Student: What surface does the binder cover?

Tutor: A stretch of loops and short helices on a fungal NAD(P)-binding protein, with nonpolar patches, exposed backbone and charged edges. All structures and outcomes here are computed, not measured.

Student: The target is: MPQTTILITGANRGLGLGLLTRYLSLPSHTLIACVRSPTHPTSLSLTTLPRGPNSTLIVLKLDTSISSDAAAAVREIREKYGVAHLDVVIAAAGICTACPKVAEVDIEELKGHMDINLHAVVALYQATREMLKESKRKGGPMFVAIGSTAGCLGSQPNMPNGLHGPSKAALNWLTIRINAEDEWLNGFVMVPGWVKTDLGIAGAEMLGMDEAATEKMMIGVDESCDGMVRVLGEAMKETHVGRMVSCRGRVMGW

The starting binder, a three-helix minibinder, is: MSRSERLYEVLRKSPDPGQLLDELFQAWFQAADSGEDPDLAERLSEKLGALAEAINMRHRASR

Computed backbone of the complex, before any changes:
């Protein structure tokens, strides 16, 4: 079977790790796991992940705070590992270190959020674009940003979010634009849902959710990641691309 | 221990506190947009506020 090649940023933790684990377990997949520090314990542990038949894992340095790292990573996969194309690029790295009111935003911290959550994603798109064009994936290659409804303009909860919120709004805008400019590329935003991790369960406890409400609103880690893999496999220009899509395939508003 | 203090302890250990923020935003948006459970939407908005405070506490402790 021909290899499906997938590059994921932030691949050693959170959502990126979940997606990496699911894709790596499939047959004939080449996974490029981009991590801030390849020598960090969470990066080293990636080598122990189960692998499907004829599937391989490449772990590379990509610090999203360093704008040139994306180009360096792409050069390395081509020159050192002989990878000729990319079918899917998933920008899963992101930060939210504080939630200030806009009047209290530290401008340098805002710049830092924009660097990680937006500029790094643009740099990744620019660096991977030529390899994505080489894809023979049915339906076209994919550039997927892990986004957030925190970037939605039409509806906002009553809470401060002056660093993370604007960065996610800008990311949503640029992902739509990328999809429109590159007719051969499927660009869209994916959101993972409310996941039953230790942190997600702590959030549900704060809400006083009973079991029925939890089952309705929350999703298991395996179901979330499997759902996202399925949506990515089914996405088409006519249905999902250029939009914000949940792990269950629902097209979300802006 | 209060609910906010329990959340802060879990956040302190988490490598990705922004992930819960994104997830609760999605849950809030879904509840608010659908209109199916306006009481849930209000509770989620309140809990997003509490989560923001916990993230800010973590941030101050790291400076």
């Amino acid at each position: 079977m021909p290899q499906t090649t997938i590059l994921i940023t932030g691949a050693n933790r959170g959502l990126g790790l979940g997606l990496l684990t699911r894709y790596l377990s499939l047959p004939s997949h080449t996974l490029i796991a981009c991590v801030r520090s390849p020598t960090h314990p969470t990066s080293l542990s990636l080598t122990t992940l189960p692998r499907g038949p004829n599937s391989t894992l490449i772990v590379l340095k990509l610090d999203t705070s360093i704008s040139s790292d994306a180009a360096a990573a792409v050069r390395e996969i081509r020159e050192k590992y002989g990878v000729a194309h990319l079918d899917v690029v998933i920008a899963a790295a992101g930060i939210c270190t504080a939630c200030p009111k806009v009047a209290e935003v530290d401008i340098e911290e805002l710049k830092g959020h924009m660097d990680i959550n937006l500029h790094a994603v643009v740099a990744l798109y620019q660096a991977t674009r030529e390899m994505l064009k080489e894809s023979k994936r049915k339906g076209g290659p994919m550039f997927v940003a892990i986004g957030s409804t925190a970037g939605c303009l039409g509806s906002q909860p009553n809470m401060p979010n002056g660093l993370h919120g604007p960065s996610k709004a800008a990311l949503n805008w640029l992902t739509i634009r990328i999809n429109a400019e590159d007719e051969w590329l499927n660009g869209f935003v994916m959101v993972p849902g409310w996941v039953k991790t230790d942190l997600g369960i702590a959030g549900a406890e704060m809400l006083g959710m009973d079991e029925a409400a939890t089952e309705k609103m929350m999703i298991g880690v395996d179901e979330s990641c499997d759902g996202m893999v399925r949506v990515l496999g089914e996405a088409m220009k006519e249905t999902h691309v250029g939009r914000m899509v949940s792990c269950r395939g629902r097209v979300m508003g802006w | 221990m209060s609910r906010s203090e329990r959340l802060y302890e879990v956040l302190r250990k988490s490598p990705d506190p922004g992930q819960l923020l994104d997830e609760l935003f999605q849950a809030w948006f879904q509840a608010a947009d659908s209109g199916e459970d306006p009481d849930l939407a209000e509770r989620l908005s309140e809990k997003l506020g509490a989560l923001a405070e916990a993230i800010n506490m973590r941030h101050r402790a790291s400076r």

I'll name binder residues to replace; you name their target partners. First, glutamine 19 to aspartate and asparagine 56 to serine?

Tutor: Gln19 grazes Gly14 and Leu15; Asn56 hydrogen-bonds to Cys99's backbone. Predicted binding is weaker, with no reliable pose. Serine may be too short for that bond.

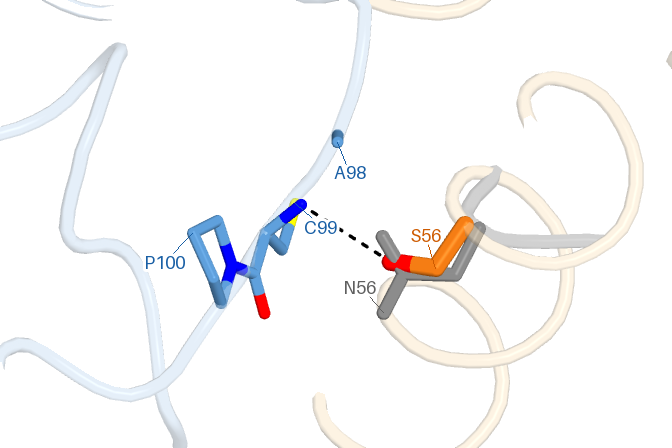
Asparagine 56 to serine near target Cys99, with old side chains gray, new ones orange and target residues blue. Throughout, dashed lines are the polar contacts of just the one model drawn; the text follows the consensus of the predictions, so the two can differ.

Student: Aspartate 16 to tyrosine and phenylalanine 25 to lysine?

Tutor: Asp16 forms a salt bridge with Arg13; Phe25 lies against Thr149, Ala150, Pro157 and Met159. The variant is predicted to bind more weakly and has no convincing placement. Losing the bridge or burying a charge could explain it.

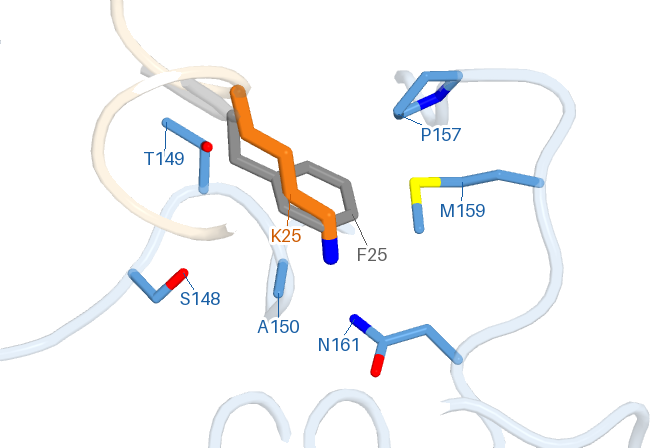
Phenylalanine 25 to lysine near target Thr149 and Pro157.

Student: Arginine 3 to valine and serine 45 to valine?

Tutor: Arg3 hydrogen-bonds to the backbone of Met206, and Ser45 to that of Asn158. Predicted binding is about the same. Val3 meets Leu207 and Val45 skims Asn158, so both bonds seem dispensable.

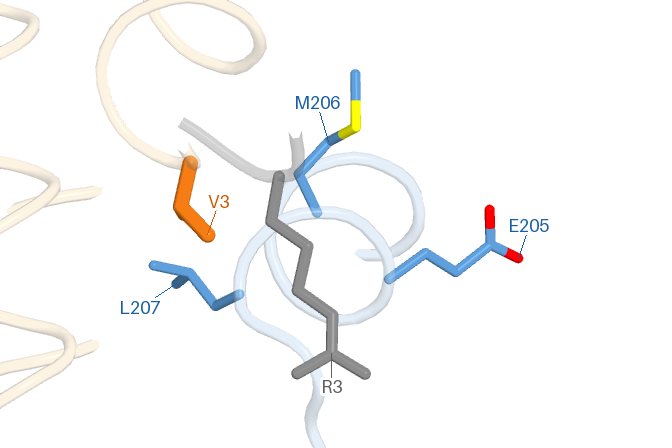
Arginine 3 to valine near target Met206 and Leu207.

Student: Arginine 3 to histidine and alanine 27 to valine?

Tutor: Arg3 again starts on Met206; Ala27 rests on Trp194. Predicted binding barely changes. His3 touches Glu205 and Val27 adds Met217, without evident benefit.

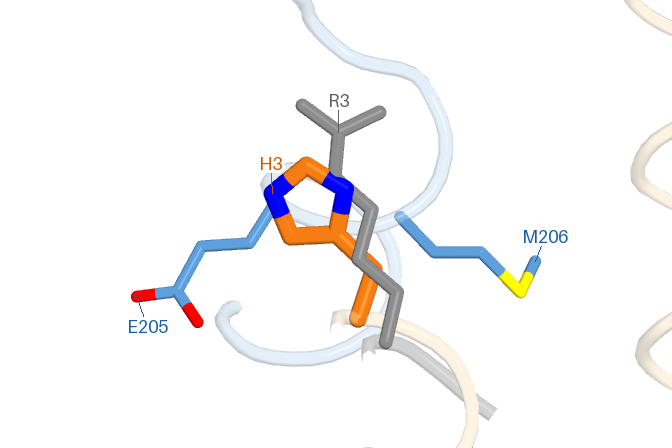
Arginine 3 to histidine near target Glu205 and Met206.

Student: Leucine 48 to aspartate and asparagine 56 to alanine?

Tutor: In the third helix, Leu48 covers Pro157 and Met159, and Asn56 holds Cys99. Predicted binding is far weaker, and no dependable pose emerges. Aspartate probably suits that greasy patch poorly, while alanine cannot supply asparagine's hydrogen bond.

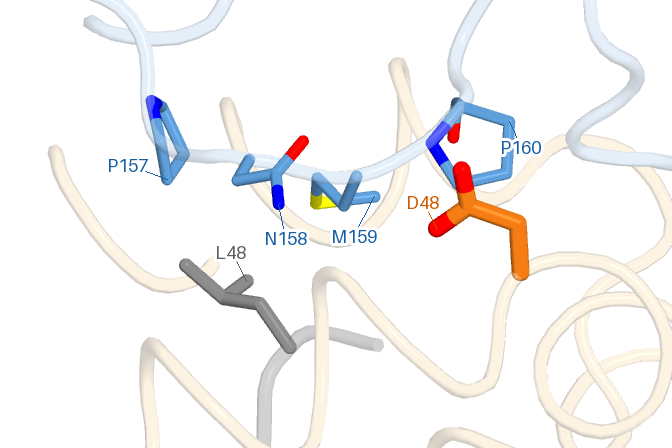
Leucine 48 to aspartate near target Pro157 and Met159.

Student: Arginine 3 to leucine and glycine 49 to aspartate?

Tutor: Arg3 contacts Met206; Gly49 hardly reaches Met159. This variant is predicted to bind more tightly and becomes the best design so far. Leu3 and the binder's Leu7 settle against Leu207, while Asp49 only brushes its neighbors. Nonpolar packing may help, as may replacing a flexible glycine within a helix.

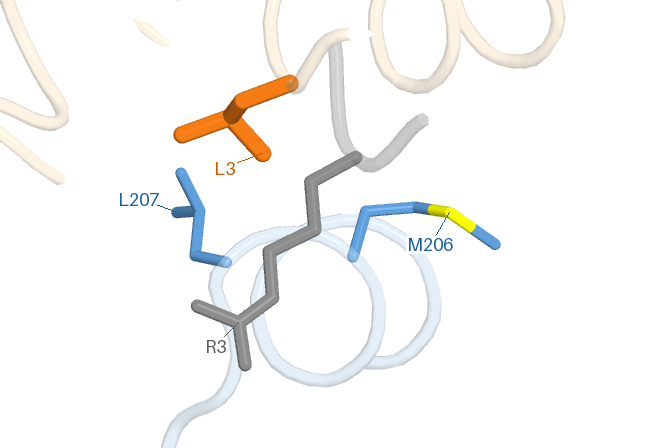
Arginine 3 to leucine near target Met206 and Leu207.

Student: From there, leucine 21 to isoleucine and aspartate 49 to glutamate?

Tutor: Leu21 touches Cys96 and His164; Asp49 sits loosely by Asn158. Predicted binding is weaker. Glu49 gains a hydrogen bond to Asn158, but Ile21 shifts to Met159, perhaps because its branched shape fits less well.

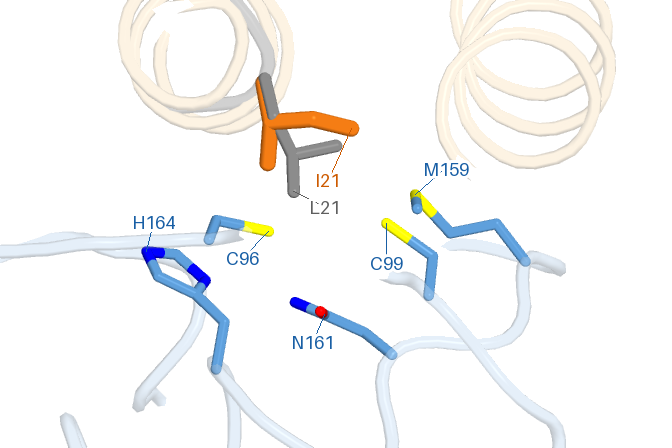
Leucine 21 to isoleucine near target Cys96, Met159 and His164.

Student: Tryptophan 28 to valine and phenylalanine 29 to lysine?

Tutor: Trp28 spans Ser155 through Pro157; Phe29 nestles among Thr149, Cys152 and Met252. The pair is predicted to bind far more weakly, without a credible pose. Removing both rings probably strips away much of the middle helix's packing.

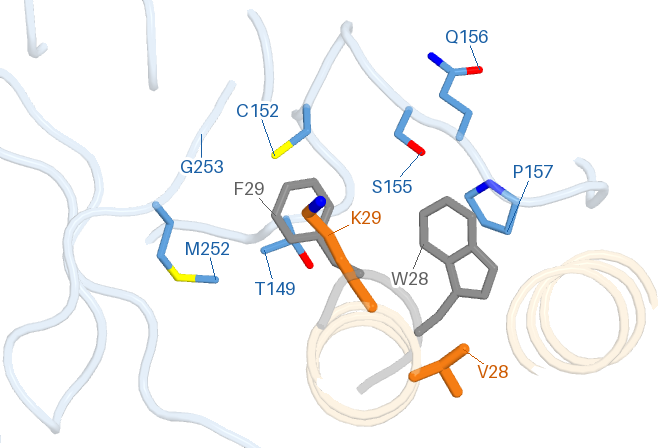
Tryptophan 28 to valine and phenylalanine 29 to lysine near target Pro157, Cys152 and Met252.

Student: Valine 10 to alanine and serine 45 to proline?

Tutor: Val10 leans on Met206; Ser45 bonds to Asn158's backbone. Here predicted binding is weaker. Ala10 scarcely reaches Met206, and Pro45 touches Pro157 but may distort its own helix.

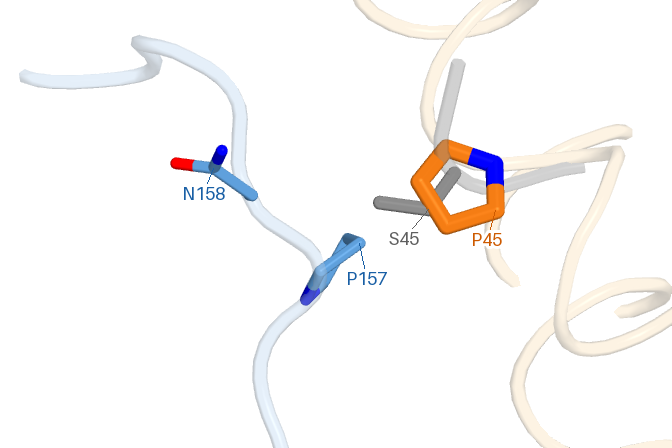
Serine 45 to proline near target Pro157 and Asn158.

Student: Valine 10 to leucine and phenylalanine 25 to histidine?

Tutor: Val10 contacts Met206; Phe25 covers Ala150, Pro157 and Met159, its backbone bonded to Thr149. Predicted binding is stronger, making this the best design so far. Leu10 reaches Leu199 and Ala202, while His25 keeps a ring in place and adds a hydrogen bond to Thr149. Either could be responsible.

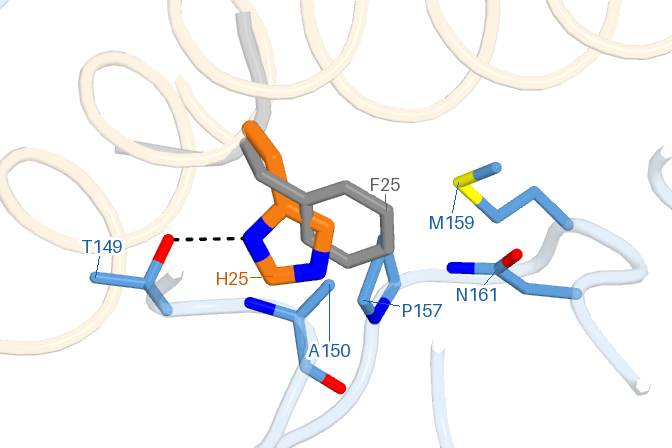
Phenylalanine 25 to histidine near target Thr149, Ala150 and Pro157.

Student: Next, leucine 3 to valine and phenylalanine 29 to leucine?

Tutor: Leu3 rests on Leu207, and Phe29 on Thr149, Cys152 and Met252. The variant is predicted to bind more weakly. Val3 only grazes Met206 and Leu29 retains just Thr149, suggesting that the smaller side chains leave gaps.

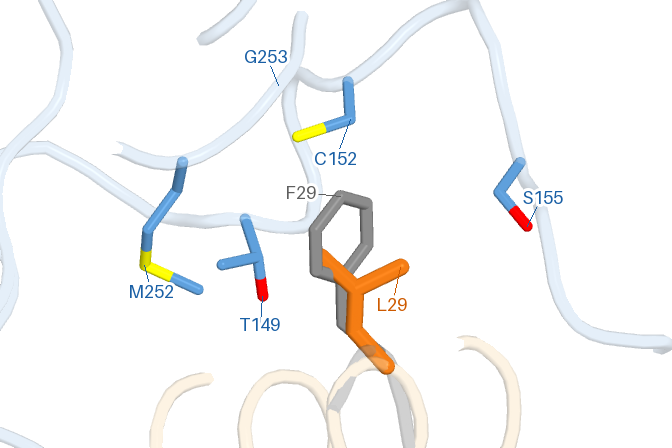
Phenylalanine 29 to leucine near target Thr149, Cys152 and Met252.

Student: Phenylalanine 29 to tyrosine and isoleucine 55 to valine?

Tutor: Phe29 occupies that same site; Ile55 lies against Ala98 and Cys99. Predicted binding is far weaker. Tyr29 keeps the ring's contacts and bonds to Gly253's backbone, whereas Val55 nearly loses touch, making it the likelier cause.

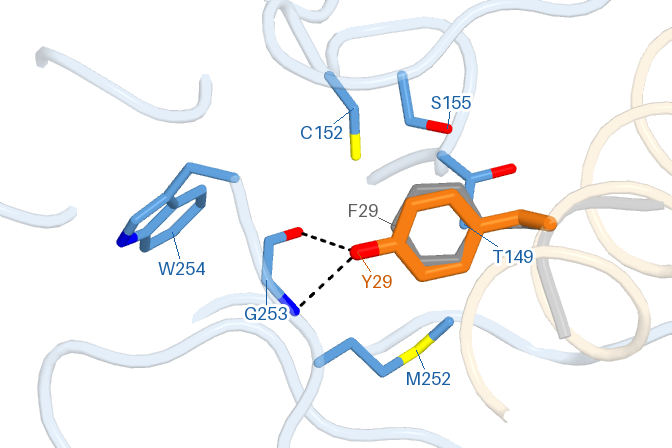
Phenylalanine 29 to tyrosine near target Met252 and Gly253.

Student: What about glutamine 19 to phenylalanine with phenylalanine 29 to tyrosine?

Tutor: Gln19 skims Gly14 and Thr197; Phe29 has the same partners. Predicted binding is essentially unchanged. Phe19 meets Leu15, and Tyr29 again bonds to Gly253. Tyrosine appears tolerated, which points further toward Val55 in the previous variant, unless Phe19 compensates here.

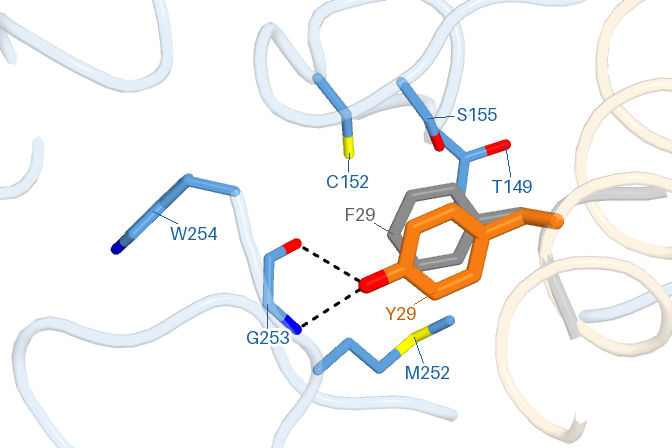
Phenylalanine 29 to tyrosine near target Cys152, Met252 and Gly253.

Student: Leucine 20 to glycine and lysine 47 to leucine?

Tutor: Leu20 touches Trp194 and Gly203; Lys47 lies on Leu207 and Met209, bonding to Leu207's backbone. This is predicted to bind more tightly, so it is now the best design so far. Gly20 makes little contact, while Leu47 covers Gly203 and Leu207. The binder's Gln19 also gains a bond to Leu15's backbone. Possibly glycine makes room for leucine to settle on this nonpolar helix.

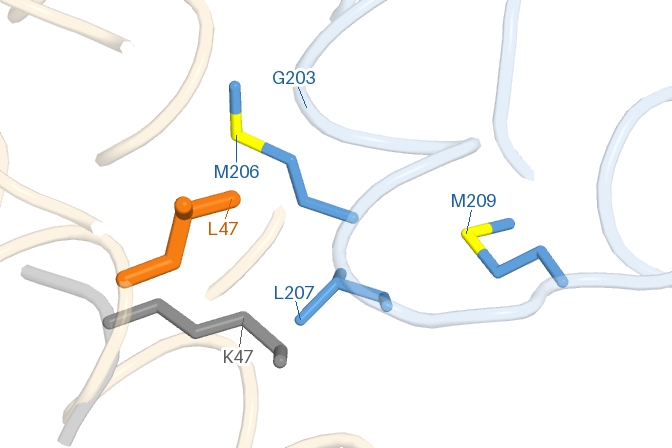
Lysine 47 to leucine near target Gly203 and Leu207.

Student: On that design, glutamine 26 to isoleucine and alanine 52 to phenylalanine?

Tutor: Gln26 contacts Thr149 and Met252; Ala52 sits against Cys99 and Pro160. Predicted binding is far weaker. Ile26 adds Val191 through Gly193, and Phe52 adds Met159 and Asn161, but the binder's His25 loses its backbone bond to Thr149. The bulk may push the middle helix out of position.

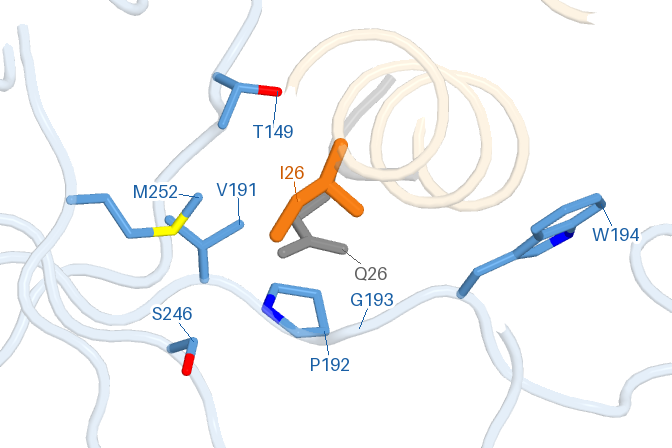
Glutamine 26 to isoleucine near target Thr149, Val191 and Gly193.

Student: Alanine 27 to glycine and aspartate 33 to arginine?

Tutor: Ala27 touches Trp194; Asp33 forms a salt bridge with Arg250. Predicted binding stays about level. Both new residues barely meet the target, so that bridge seems expendable. His25 of the binder loses its backbone bond here too, so that loss alone cannot explain the previous result.

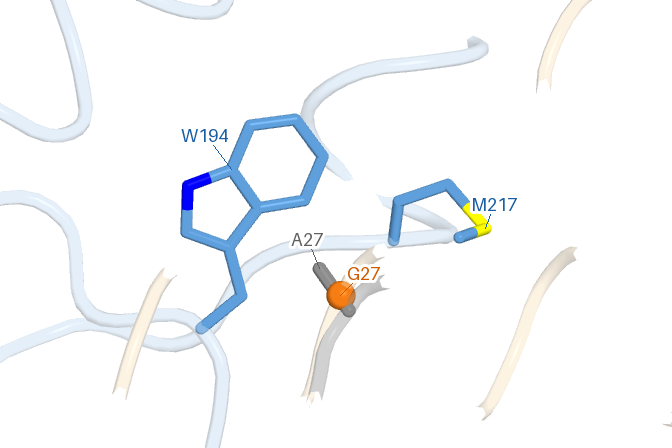
Alanine 27 to glycine near target Trp194 and Met217.

Student: Aspartate 16 to glycine and histidine 25 to methionine?

Tutor: Asp16 pairs with Arg13; His25 bonds to Thr149 and touches Ala150 and Pro157. The variant is predicted to bind far more weakly, with no trustworthy pose. As with the earlier replacements at these positions, bridge and ring vanish together, so either may matter.

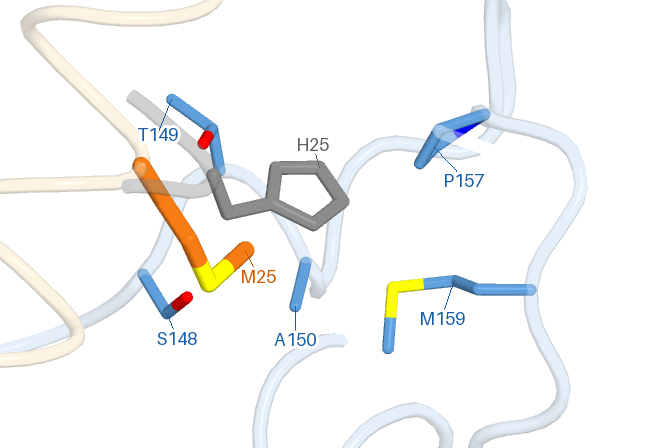
Histidine 25 to methionine near target Thr149, Ala150 and Pro157.

Student: Which design is best overall?

Tutor: The one carrying Leu3, Leu10, Gly20, His25, Leu47 and Asp49. Its predicted binding is far stronger than the starting design's, and its interface is confidently modelled: MSLSERLYELLRKSPDPGQGLDELHQAWFQAADSGEDPDLAERLSELLDALAEAINMRHRASR

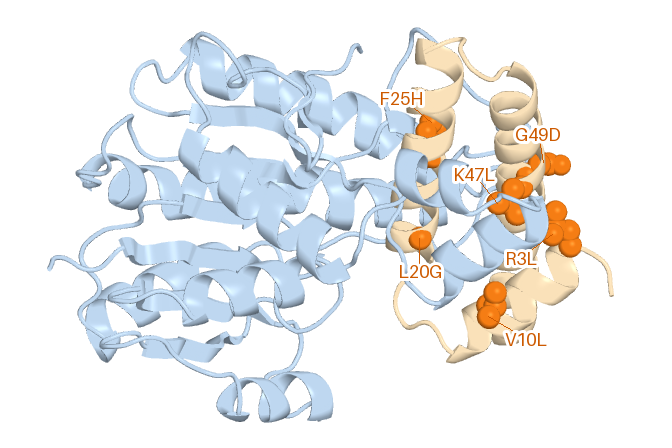
The final complex, with the target pale blue, the binder pale orange and side chains that differ from the start as orange spheres.

Student: So what does this target want?

Tutor: Replacements came in pairs, so individual roles are inferred. The predictions favor rings on the binder's middle helix: histidine or phenylalanine at 25 by target Thr149, tryptophan at 28 over Pro157, and phenylalanine or tyrosine at 29 by Cys152 and Met252. They favor leucines at binder positions 3, 10 and 47 along the target helix from Leu199 to Leu207, and at 48 over Pro157 and Met159. They also support keeping the binder's Asp16 opposite Arg13, and its Ile55 and Asn56 against Cys99.

They discourage charges at binder positions 25, 29 and 48, smaller side chains at 10 and 55, proline at 45, and isoleucine at 26 combined with a bulky 52. Extra contacts alone do not ensure stronger predicted binding.